# Shaping a minibinder against an all-beta domain protein

The target is an alpha-amylase/branching enzyme C-terminal all beta domain-containing protein from the Terrabacteria group.

Target sequence: MATASRTTSPSIPASAHGDEFIREPLFDLQDQKRNYLNPACTIYQEIAKIAKISQQVEALHFGRMYLRSISGDGRDFGVPQSQPCTLAFSRILAYQEVLVAYNTSTTQARNDYVIVDQTFHQPGNSLHFLYGAEGAVQVQKHPDPTNPSMFVQLTLAPMQFVILR

Starting binder sequence: MKYLEFYLDDYDDFLLDLFAIGYILMKMKEEVEGSYVKITIDINGKEYEIEDSFEDFLSNLPKNALEMFMLMEEEEER

Here is the predicted structure of the unmutated complex.
């Protein structure tokens, strides 16, 4: 393995004290500047998109984090303890929830139900994709009338990462 | 063998960054297979490292993400 290889290893500033240096690593393959087929450049571009969303969405900076329970059937929710699974967390600031979800399977799509906040959503409200997919999903209420939980249904491709608001 | 190194000290966003790195690496699987991945995360002056082959990084990502989430929750409560 060649650290700082001219083809794949980016140079990162020796002192990464600022947010921009951490969120936007410098990928510079010495012989492939501006090469759009360079994998390191592609990784940098995707991280930059996500960093831009994070910069524009206050809840991702200042919101309280909640690990979200998941269900395969929309009835029995729990925090995943084994793989493959879908992992999800929310960041909530005031009445704005941003949901982040990730299918950890490298081979299988997953259809999972993900808990969202039950205090300020109404069934039928939409969460819209900011990253990783297009469109929106609808908030649903638990089918048991005595259970106040609310959730969305996500179908995620292998290793798909999404952000919703 | 390619060597991919990331240094993360954005306390509020590191779990998001970890998921993003995993997602992007999977999208580029054919280009990055056989690579070595090192991620250094600085939370409140404490450094944590994830250092694995590409294949081990992906297979360990759910465990690593959950562990990092627990570390974030613990630090936010202090």
């Amino acid at each position: 393995m060649a650290t700082a290889s001219r083809t794949t290893s980016p140079s990162i500033p020796a002192s990464a004290h600022g947010d921009e240096f951490i969120r936007e690593p410098l990928f510079d393959l010495q012989d492939q500047k501006r090469n759009y087929l360079n994998p390191a450049c592609t990784i940098y571009q995707e991280i930059a998109k996500i960093a831009k969303i994070s910069q524009q969405v206050e809840a991702l900076h200042f919101g309280r984090m909640y690990l979200r329970s998941i269900s395969g059937d929309g009835r029995d929710f729990g925090v995943p303890q084994s793989q493959p699974c879908t992992l999800a967390f929310s960041r909530i600031l005031a009445y704005q929830e941003v949901l982040v979800a990730y299918n950890t399977s490298t081979t299988q799509a997953r259809n999972d139900y993900v808990i969202v906040d039950q205090t300020f959503h109404q069934p039928g409200n939409s969460l819209h994709f900011l990253y990783g997919a297009e469109g929106a999903v609808q908030v649903q209420k638990h089918p048991d009338p005595t259970n106040p939980s609310m959730f969305v249904q996500l179908t995620l491709a292998p290793m798909q990462f999404v952000i919703l608001r | 063998m390619k060597y991919l190194e990331f240094y993360l000290d954005d306390y509020d966003d590191f779990l998001l960054d970890l998921f993003a790195i995993g997602y992007i690496l999977m999208k580029m699987k054919e280009e990055v297979e056989g690579s070595y991945v090192k991620i250094t995360i600085d939370i409140n002056g404490k450094e944590y490292e994830i250092e694995d082959s590409f294949e081990d990084f992906l297979s360990n990502l759910p465990k690593n993400a959950l562990e990092m989430f627990m570390l974030m929750e613990e630090e936010e409560e202090r």

All structures and outcomes are computed, not measured, with each effect derived by comparing predicted interfaces.

## Round 1: Phe19→Met

By the model's reckoning, Phe19→Met in the binder's first helix binds about as well as the starting design, which remains the baseline. Phenylalanine lies against the target's Leu87, Phe89, Val100, Tyr102 and Phe161. Methionine retains all but Val100 as the binder resettles, suggesting that a flexible nonpolar chain can replace the ring.

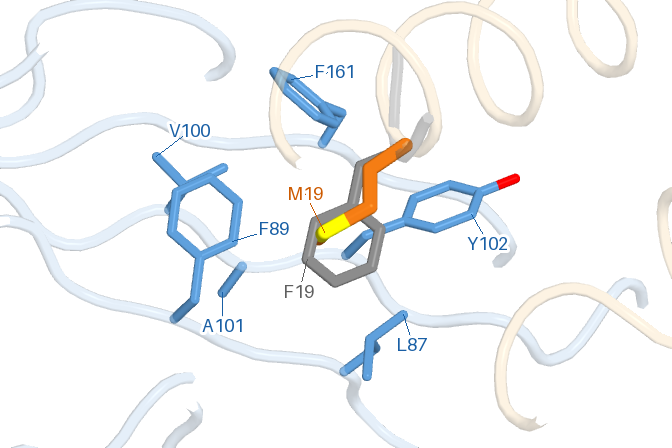
Phe19→Met, with the old side chain gray, the new one orange, and target residues including Phe89, Tyr102 and Phe161 blue. Each close-up shows one of several predicted models, with close polar atoms joined by dashes; some don't hold up in repeat predictions, and the text doesn't count them.

## Round 2: Ala20→Met and Leu25→Lys

With Ala20→Met and Leu25→Lys in the first helix, predicted binding weakens, and both are dropped. Ala20 rests against the target's Phe161, while Leu25 grazes the target's Ile43. The variant cannot be placed reliably. Crowding at position 20 or a charge beside a nonpolar surface could be responsible.

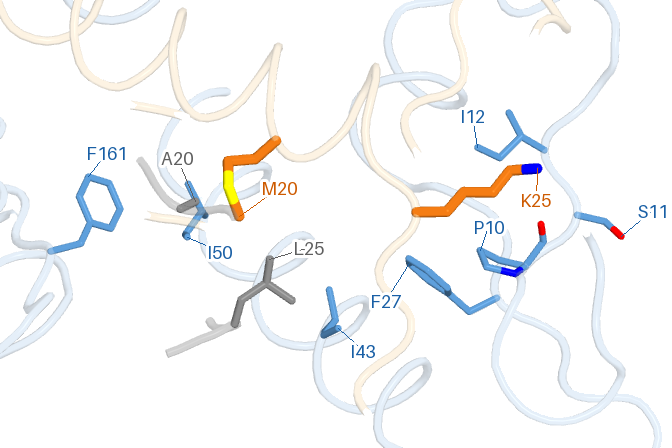
Ala20→Met and Leu25→Lys laid onto the earlier pose, near the target's Ile43, Ile50 and Phe161.

## Round 3: Ser59→His and Glu76→Leu

Ser59→His and Glu76→Leu, in the second helix, leave predicted affinity level, so the baseline stands. Histidine brushes the target's Gln83 just as serine does, and leucine loses glutamate's faint contact with the target's Met65. Both positions appear peripheral.

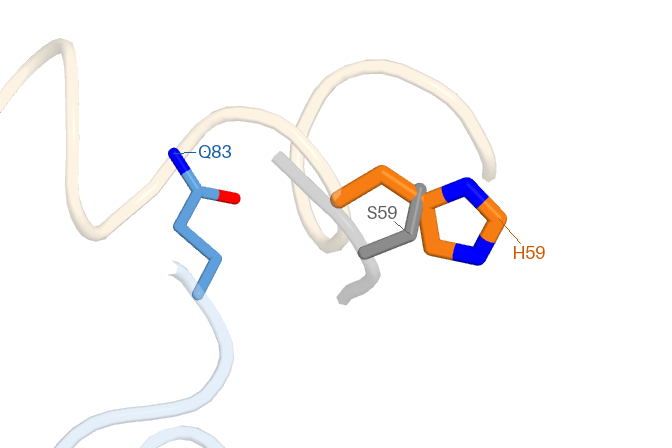
Ser59→His beside the target's Gln83.

## Round 4: Gly22→Val and Tyr23→Val

The model rates the variant with Gly22→Val and Tyr23→Val a far weaker binder, and it is discarded. In the baseline's first helix, Gly22 just reaches the target's Tyr102 and Met159, while Tyr23 lies against the target's Tyr131, Gln160 and Phe161. No dependable pose emerges. Added bulk at 22, the missing ring at 23 and valine's poor fit in helices are all plausible causes.

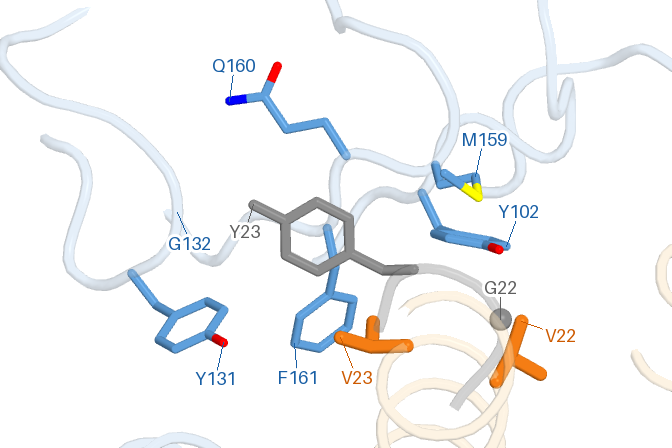
Gly22→Val and Tyr23→Val near the target's Tyr102, Tyr131, Met159 and Phe161.

## Round 5: Phe19→Leu and Ile21→Gln

With Phe19→Leu and Ile21→Gln, computed binding weakens, and neither is kept. Phe19 occupies the nonpolar patch around the target's Phe89, whereas Ile21 has no persistent partner on the target. The variant's placement is uncertain. Since methionine is tolerated at 19, the polar glutamine may be unsettling the binder's own fold, though leucine's branched shape could also be at fault.

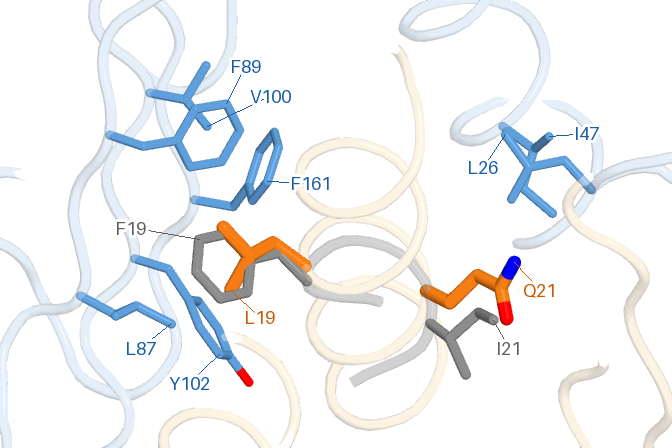
Phe19→Leu and Ile21→Gln with the target's Ile47, Leu87, Phe89 and Phe161.

## Round 6: Leu8→Phe

Leu8→Phe, in the binder's first strand, brings no clear change in predicted affinity and is set aside. Leucine makes no lasting target contact, and phenylalanine only skims the target's Ala2. The larger side chain apparently finds little to cover.

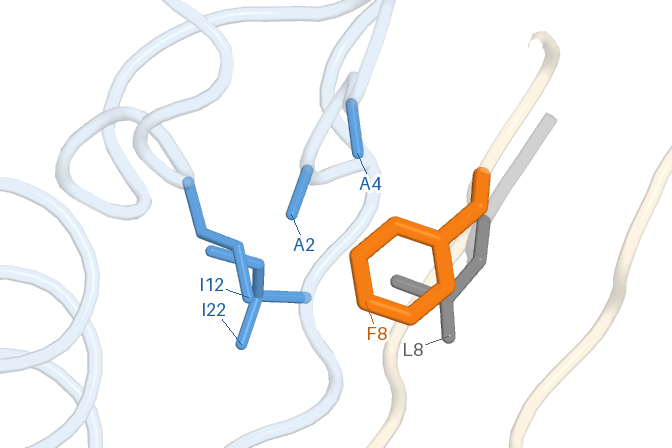
Leu8→Phe near the target's Ala2, Ala4, Ile12 and Ile22.

## Round 7: Glu31→Lys

By the model's reckoning, Glu31→Lys binds as well as the baseline, which stays. Either side chain leans on the target's Pro39 from the first helix. Proline is uncharged, so the contact probably relies on the carbon stem that glutamate and lysine share.

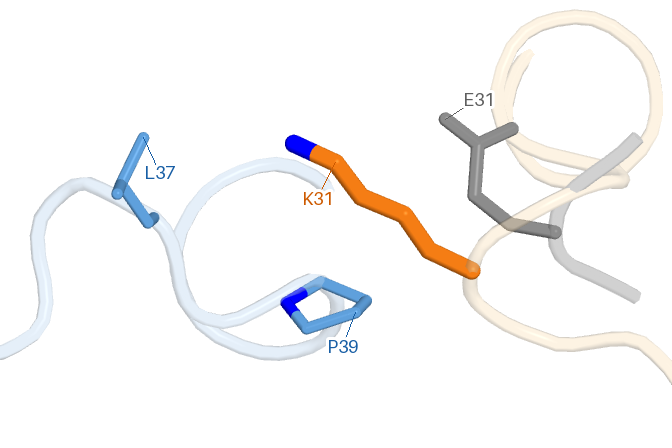
Glu31→Lys beside the target's Leu37 and Pro39.

## Round 8: Phe19→Pro

With Phe19→Pro, predicted binding holds steady, and the baseline is unchanged. Proline still meets the target's Tyr102 and Phe161 but gives up Leu87, Phe89 and Val100. A smaller footprint and a residue that disrupts helices would ordinarily be costly, and the contacts do not explain the tolerance.

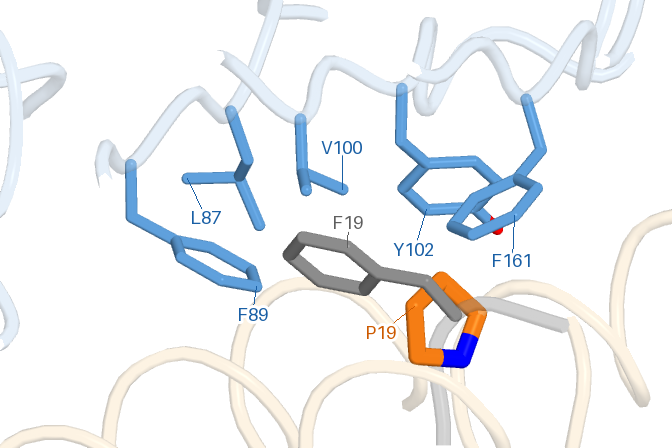
Phe19→Pro with the target's Leu87, Phe89, Val100, Tyr102 and Phe161.

## Round 9: Met70→Leu and Glu73→Tyr

Met70→Leu and Glu73→Tyr, in the second helix, yield a predicted affinity gain and become part of the baseline. Met70 has no stable target contact, and Glu73 only grazes the target's Met65. Now Leu70 brushes the target's Val79 and Pro80, and Tyr73 settles against its Leu67 and Val79.

Replacing a carboxylate with a largely nonpolar side chain plausibly suits this greasy patch, but neither change is tested alone. The binder also repositions, bringing its Leu4 and Phe6 against the target's Ile43 and Tyr44, respectively.

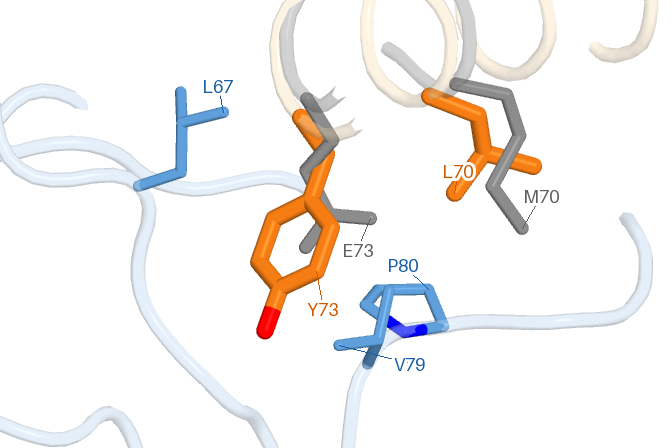
Met70→Leu and Glu73→Tyr by the target's Leu67, Val79 and Pro80, with the old binder laid onto the new pose.

## Round 10: Phe6→Leu

The model finds the Phe6→Leu variant as good a binder as the new baseline, and phenylalanine is retained. From the first strand, the ring contacts the target's Tyr44 and Ile47, whereas leucine contacts Ile43 and Tyr44. This target helix seems to accept either nonpolar shape.

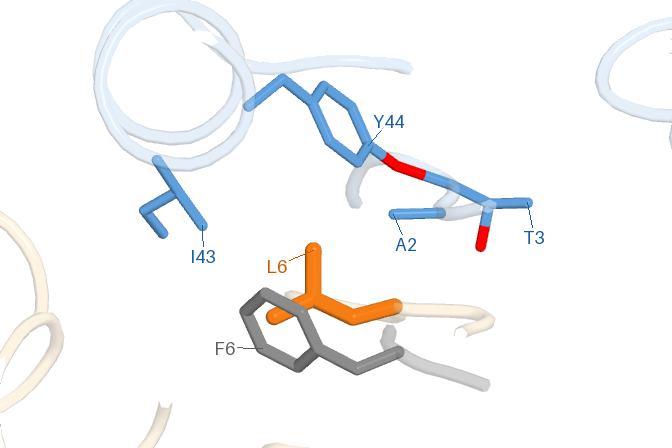
Phe6→Leu by the target's Ile43 and Tyr44, with the old binder laid onto the new pose.

## Round 11: Lys63→Arg and Ala65→Glu

With Lys63→Arg and Ala65→Glu in the second helix, modelled binding weakens, and both are dropped. Arginine preserves lysine's backbone hydrogen bond with the target's Gln83 but loses the packing against it. Alanine lightly contacts the target's Leu87 and Thr104, while glutamate presses against and hydrogen-bonds to its Tyr102. That bond may not repay the cost of stripping water from a carboxylate, although the two changes cannot be separated.

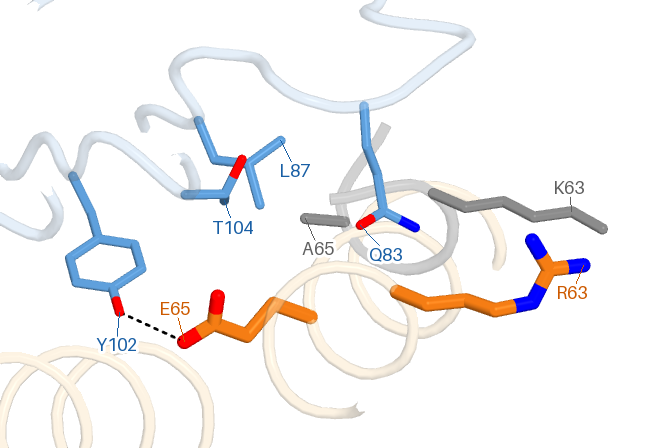
Lys63→Arg and Ala65→Glu with the target's Gln83, Leu87, Tyr102 and Thr104.

## Round 12: Tyr73→Val

Tyr73→Val leaves predicted affinity about equal, and tyrosine stays. Valine reaches the same target residues, Leu67 and Val79. Whatever position 73 contributes therefore seems to come from nonpolar contact, with no need for a ring or hydroxyl.

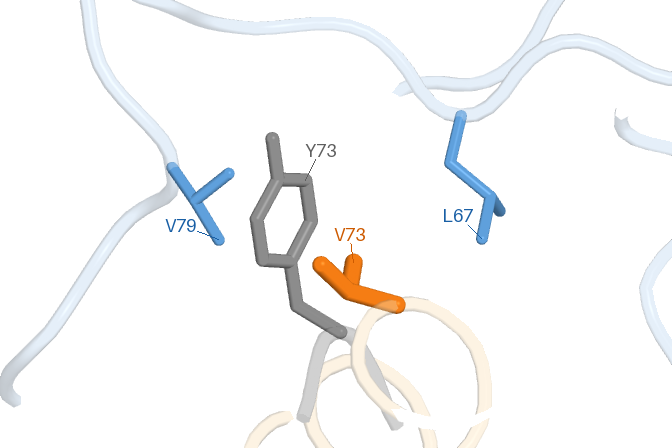
Tyr73→Val against the target's Leu67 and Val79.

## Round 13: Leu16→Arg

By the model's reckoning, Leu16→Arg in the first helix matches the baseline in binding, and it is not adopted. Leucine touches the target's Val100 and Phe161. Arginine keeps Phe161, loses Val100 and hydrogen-bonds to the target's Ser54. The site evidently has room for a long side chain, and the polar contact may offset lost packing.

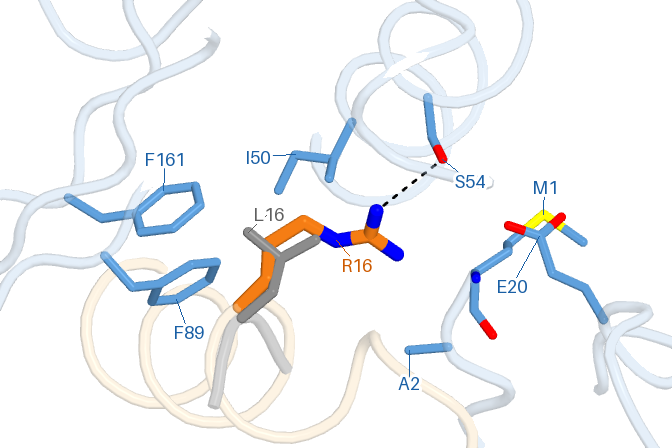
Leu16→Arg near the target's Ile50, Ser54, Phe89 and Phe161.

## Round 14: Met26→Tyr and Phe69→Tyr

With Met26→Tyr and Phe69→Tyr, predicted binding holds steady, so the baseline stands. In the first helix, Tyr26 keeps methionine's contact with the target's Met159, adds Thr106 and Pro158, and hydrogen-bonds to the Thr106 backbone. In the second, Tyr69 keeps the target's Leu67 and Leu87 but trades packing against Pro80 and Ala88 for hydrogen bonds to the backbone of Arg68 and Ala88. The new bonds may merely replace bonds to water.

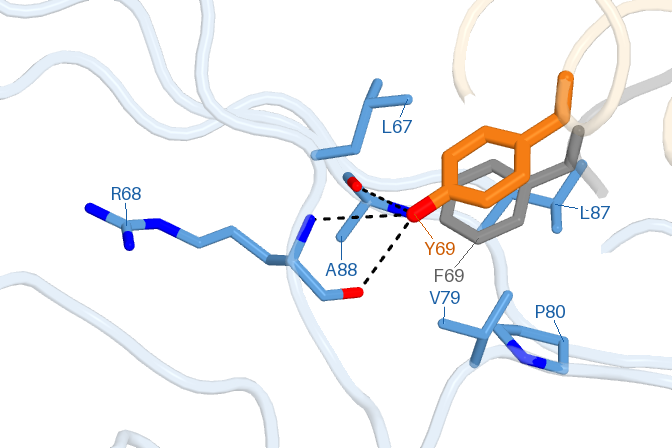
Phe69→Tyr among the target's Leu67, Arg68, Leu87 and Ala88.

## Round 15: Pro62→Gly

Pro62→Gly, in the second helix, gives much the same predicted affinity and is not carried forward. Proline sits against the target's Thr104, while glycine only skims Thr104 and Gln83. As the binder adjusts, its Leu58 and Leu66 gain contacts with the target's Met159 and Leu87, respectively, which may compensate.

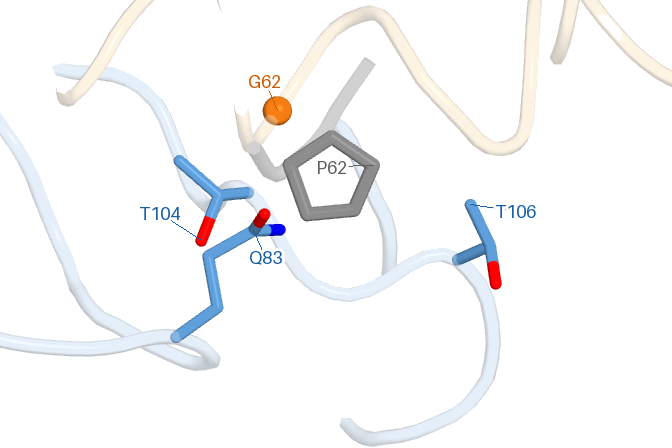
Pro62→Gly near the target's Gln83, Thr104 and Thr106.

## Round 16: Leu16→Tyr

The model rates the Leu16→Tyr variant a stronger binder, and it becomes the baseline. Tyrosine retains leucine's contacts with the target's Val100 and Phe161 and extends to Ile50, Ser54, Leu60, Phe89 and Ile163. It also hydrogen-bonds to the backbone of the target's Ile50.

The ring appears to fill a mostly nonpolar pocket while its hydroxyl finds a partner. Arginine also forms a hydrogen bond here without a predicted gain, suggesting that the broader packing matters.

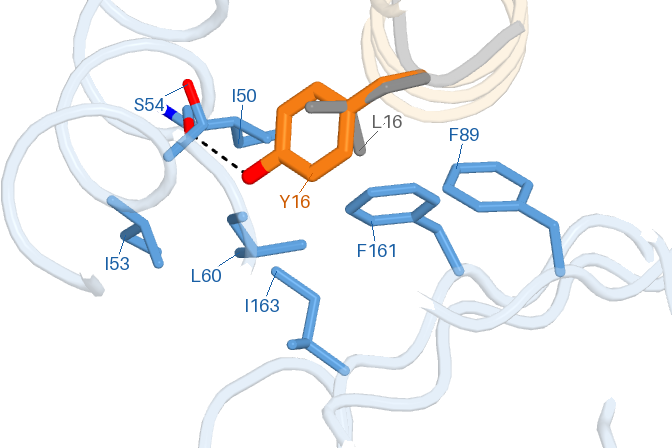
Leu16→Tyr among the target's Ile50, Ser54, Leu60, Phe89, Phe161 and Ile163.

## Round 17: Gly22→Arg

With Gly22→Arg, predicted binding weakens sharply, and glycine stays. Where glycine just reaches the target's Tyr102 and Met159, arginine lies against Thr104 and Met159 and hydrogen-bonds to the backbone of Asn103 and Thr104. However, the binder moves, and its Lys2 loses the target's Pro39 while its Glu5 and Phe6 lose the target's Tyr44. A large side chain here probably prevents the helix from seating closely.

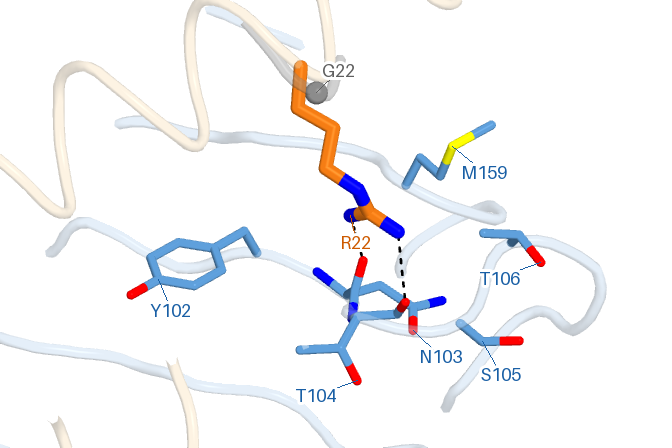
Gly22→Arg by the target's Tyr102, Asn103, Thr104 and Met159.

## Round 18: Gly22→Arg and Ile24→Leu

Gly22→Arg with Ile24→Leu produces a large predicted affinity loss, and both are discarded. In the baseline, Ile24 nestles against the target's Ile43, Glu46, Ile47 and Ile50, and Gly22 lies near its Tyr102 and Met159. The variant has no trustworthy pose. Arginine alone is already very costly, so leucine offers no evident rescue, and its own effect is unknown.

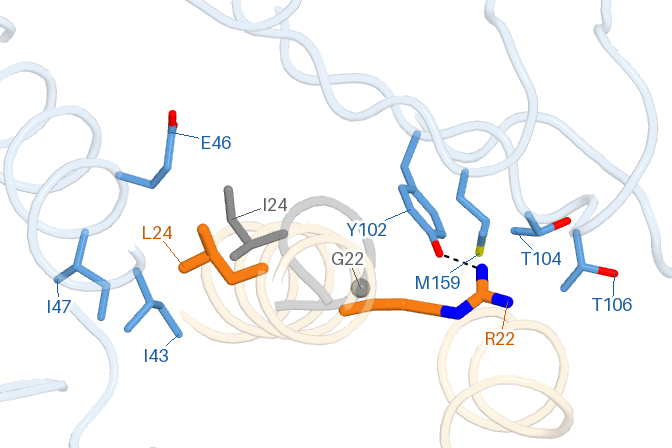
Gly22→Arg and Ile24→Leu with the target's Ile43, Ile47, Tyr102 and Met159.

## The resulting design

The best design is the baseline from round 16, carrying Leu16→Tyr, Met70→Leu and Glu73→Tyr. It is predicted to bind far better than the start, with a confidently modelled interface.

Final binder sequence: MKYLEFYLDDYDDFLYDLFAIGYILMKMKEEVEGSYVKITIDINGKEYEIEDSFEDFLSNLPKNALEMFLLMYEEEER

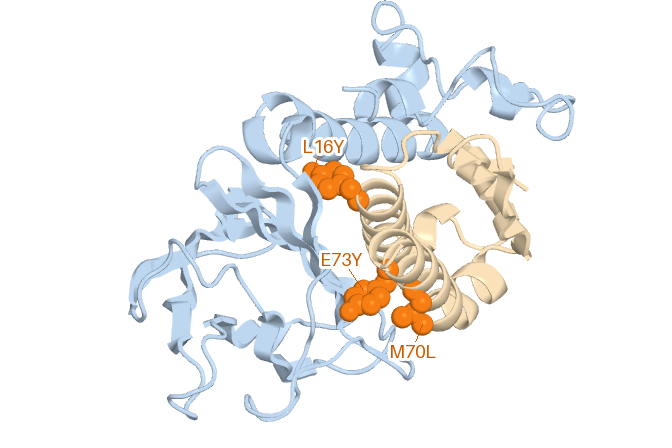
The final complex, with the target pale blue, the binder pale orange and the side chains that differ from the start as orange spheres.

## What this target wants from a binder

The predictions favor broad nonpolar coverage. The binder's first helix carries the center, with Tyr16, Phe19 and Tyr23 gathered around the target's Phe161, and Ile24 against the target helix spanning Ile43 to Ile50. Position 16 does best with tyrosine, which combines a ring with a polar tip, while position 19 also accepts methionine or proline.

On the flanks, the binder's Phe69 and Tyr73 cover the target's Leu67 region, and its Phe6 meets the target's Tyr44. The models favor Leu70 paired with tyrosine or valine at 73, and accept phenylalanine or leucine at 6. Changes at binder positions 8, 31, 59, 62 and 76 make little predicted difference.

Above all, the predictions favor keeping glycine at binder position 22, since every variant that enlarges it fares far worse. More tentatively, because these changes come only in pairs, they argue against bulk at 20, losing the ring at 23, a polar residue at 21 and charge at 25 or 65. Added hydrogen bonds bring a predicted gain only where they accompany a better nonpolar fit.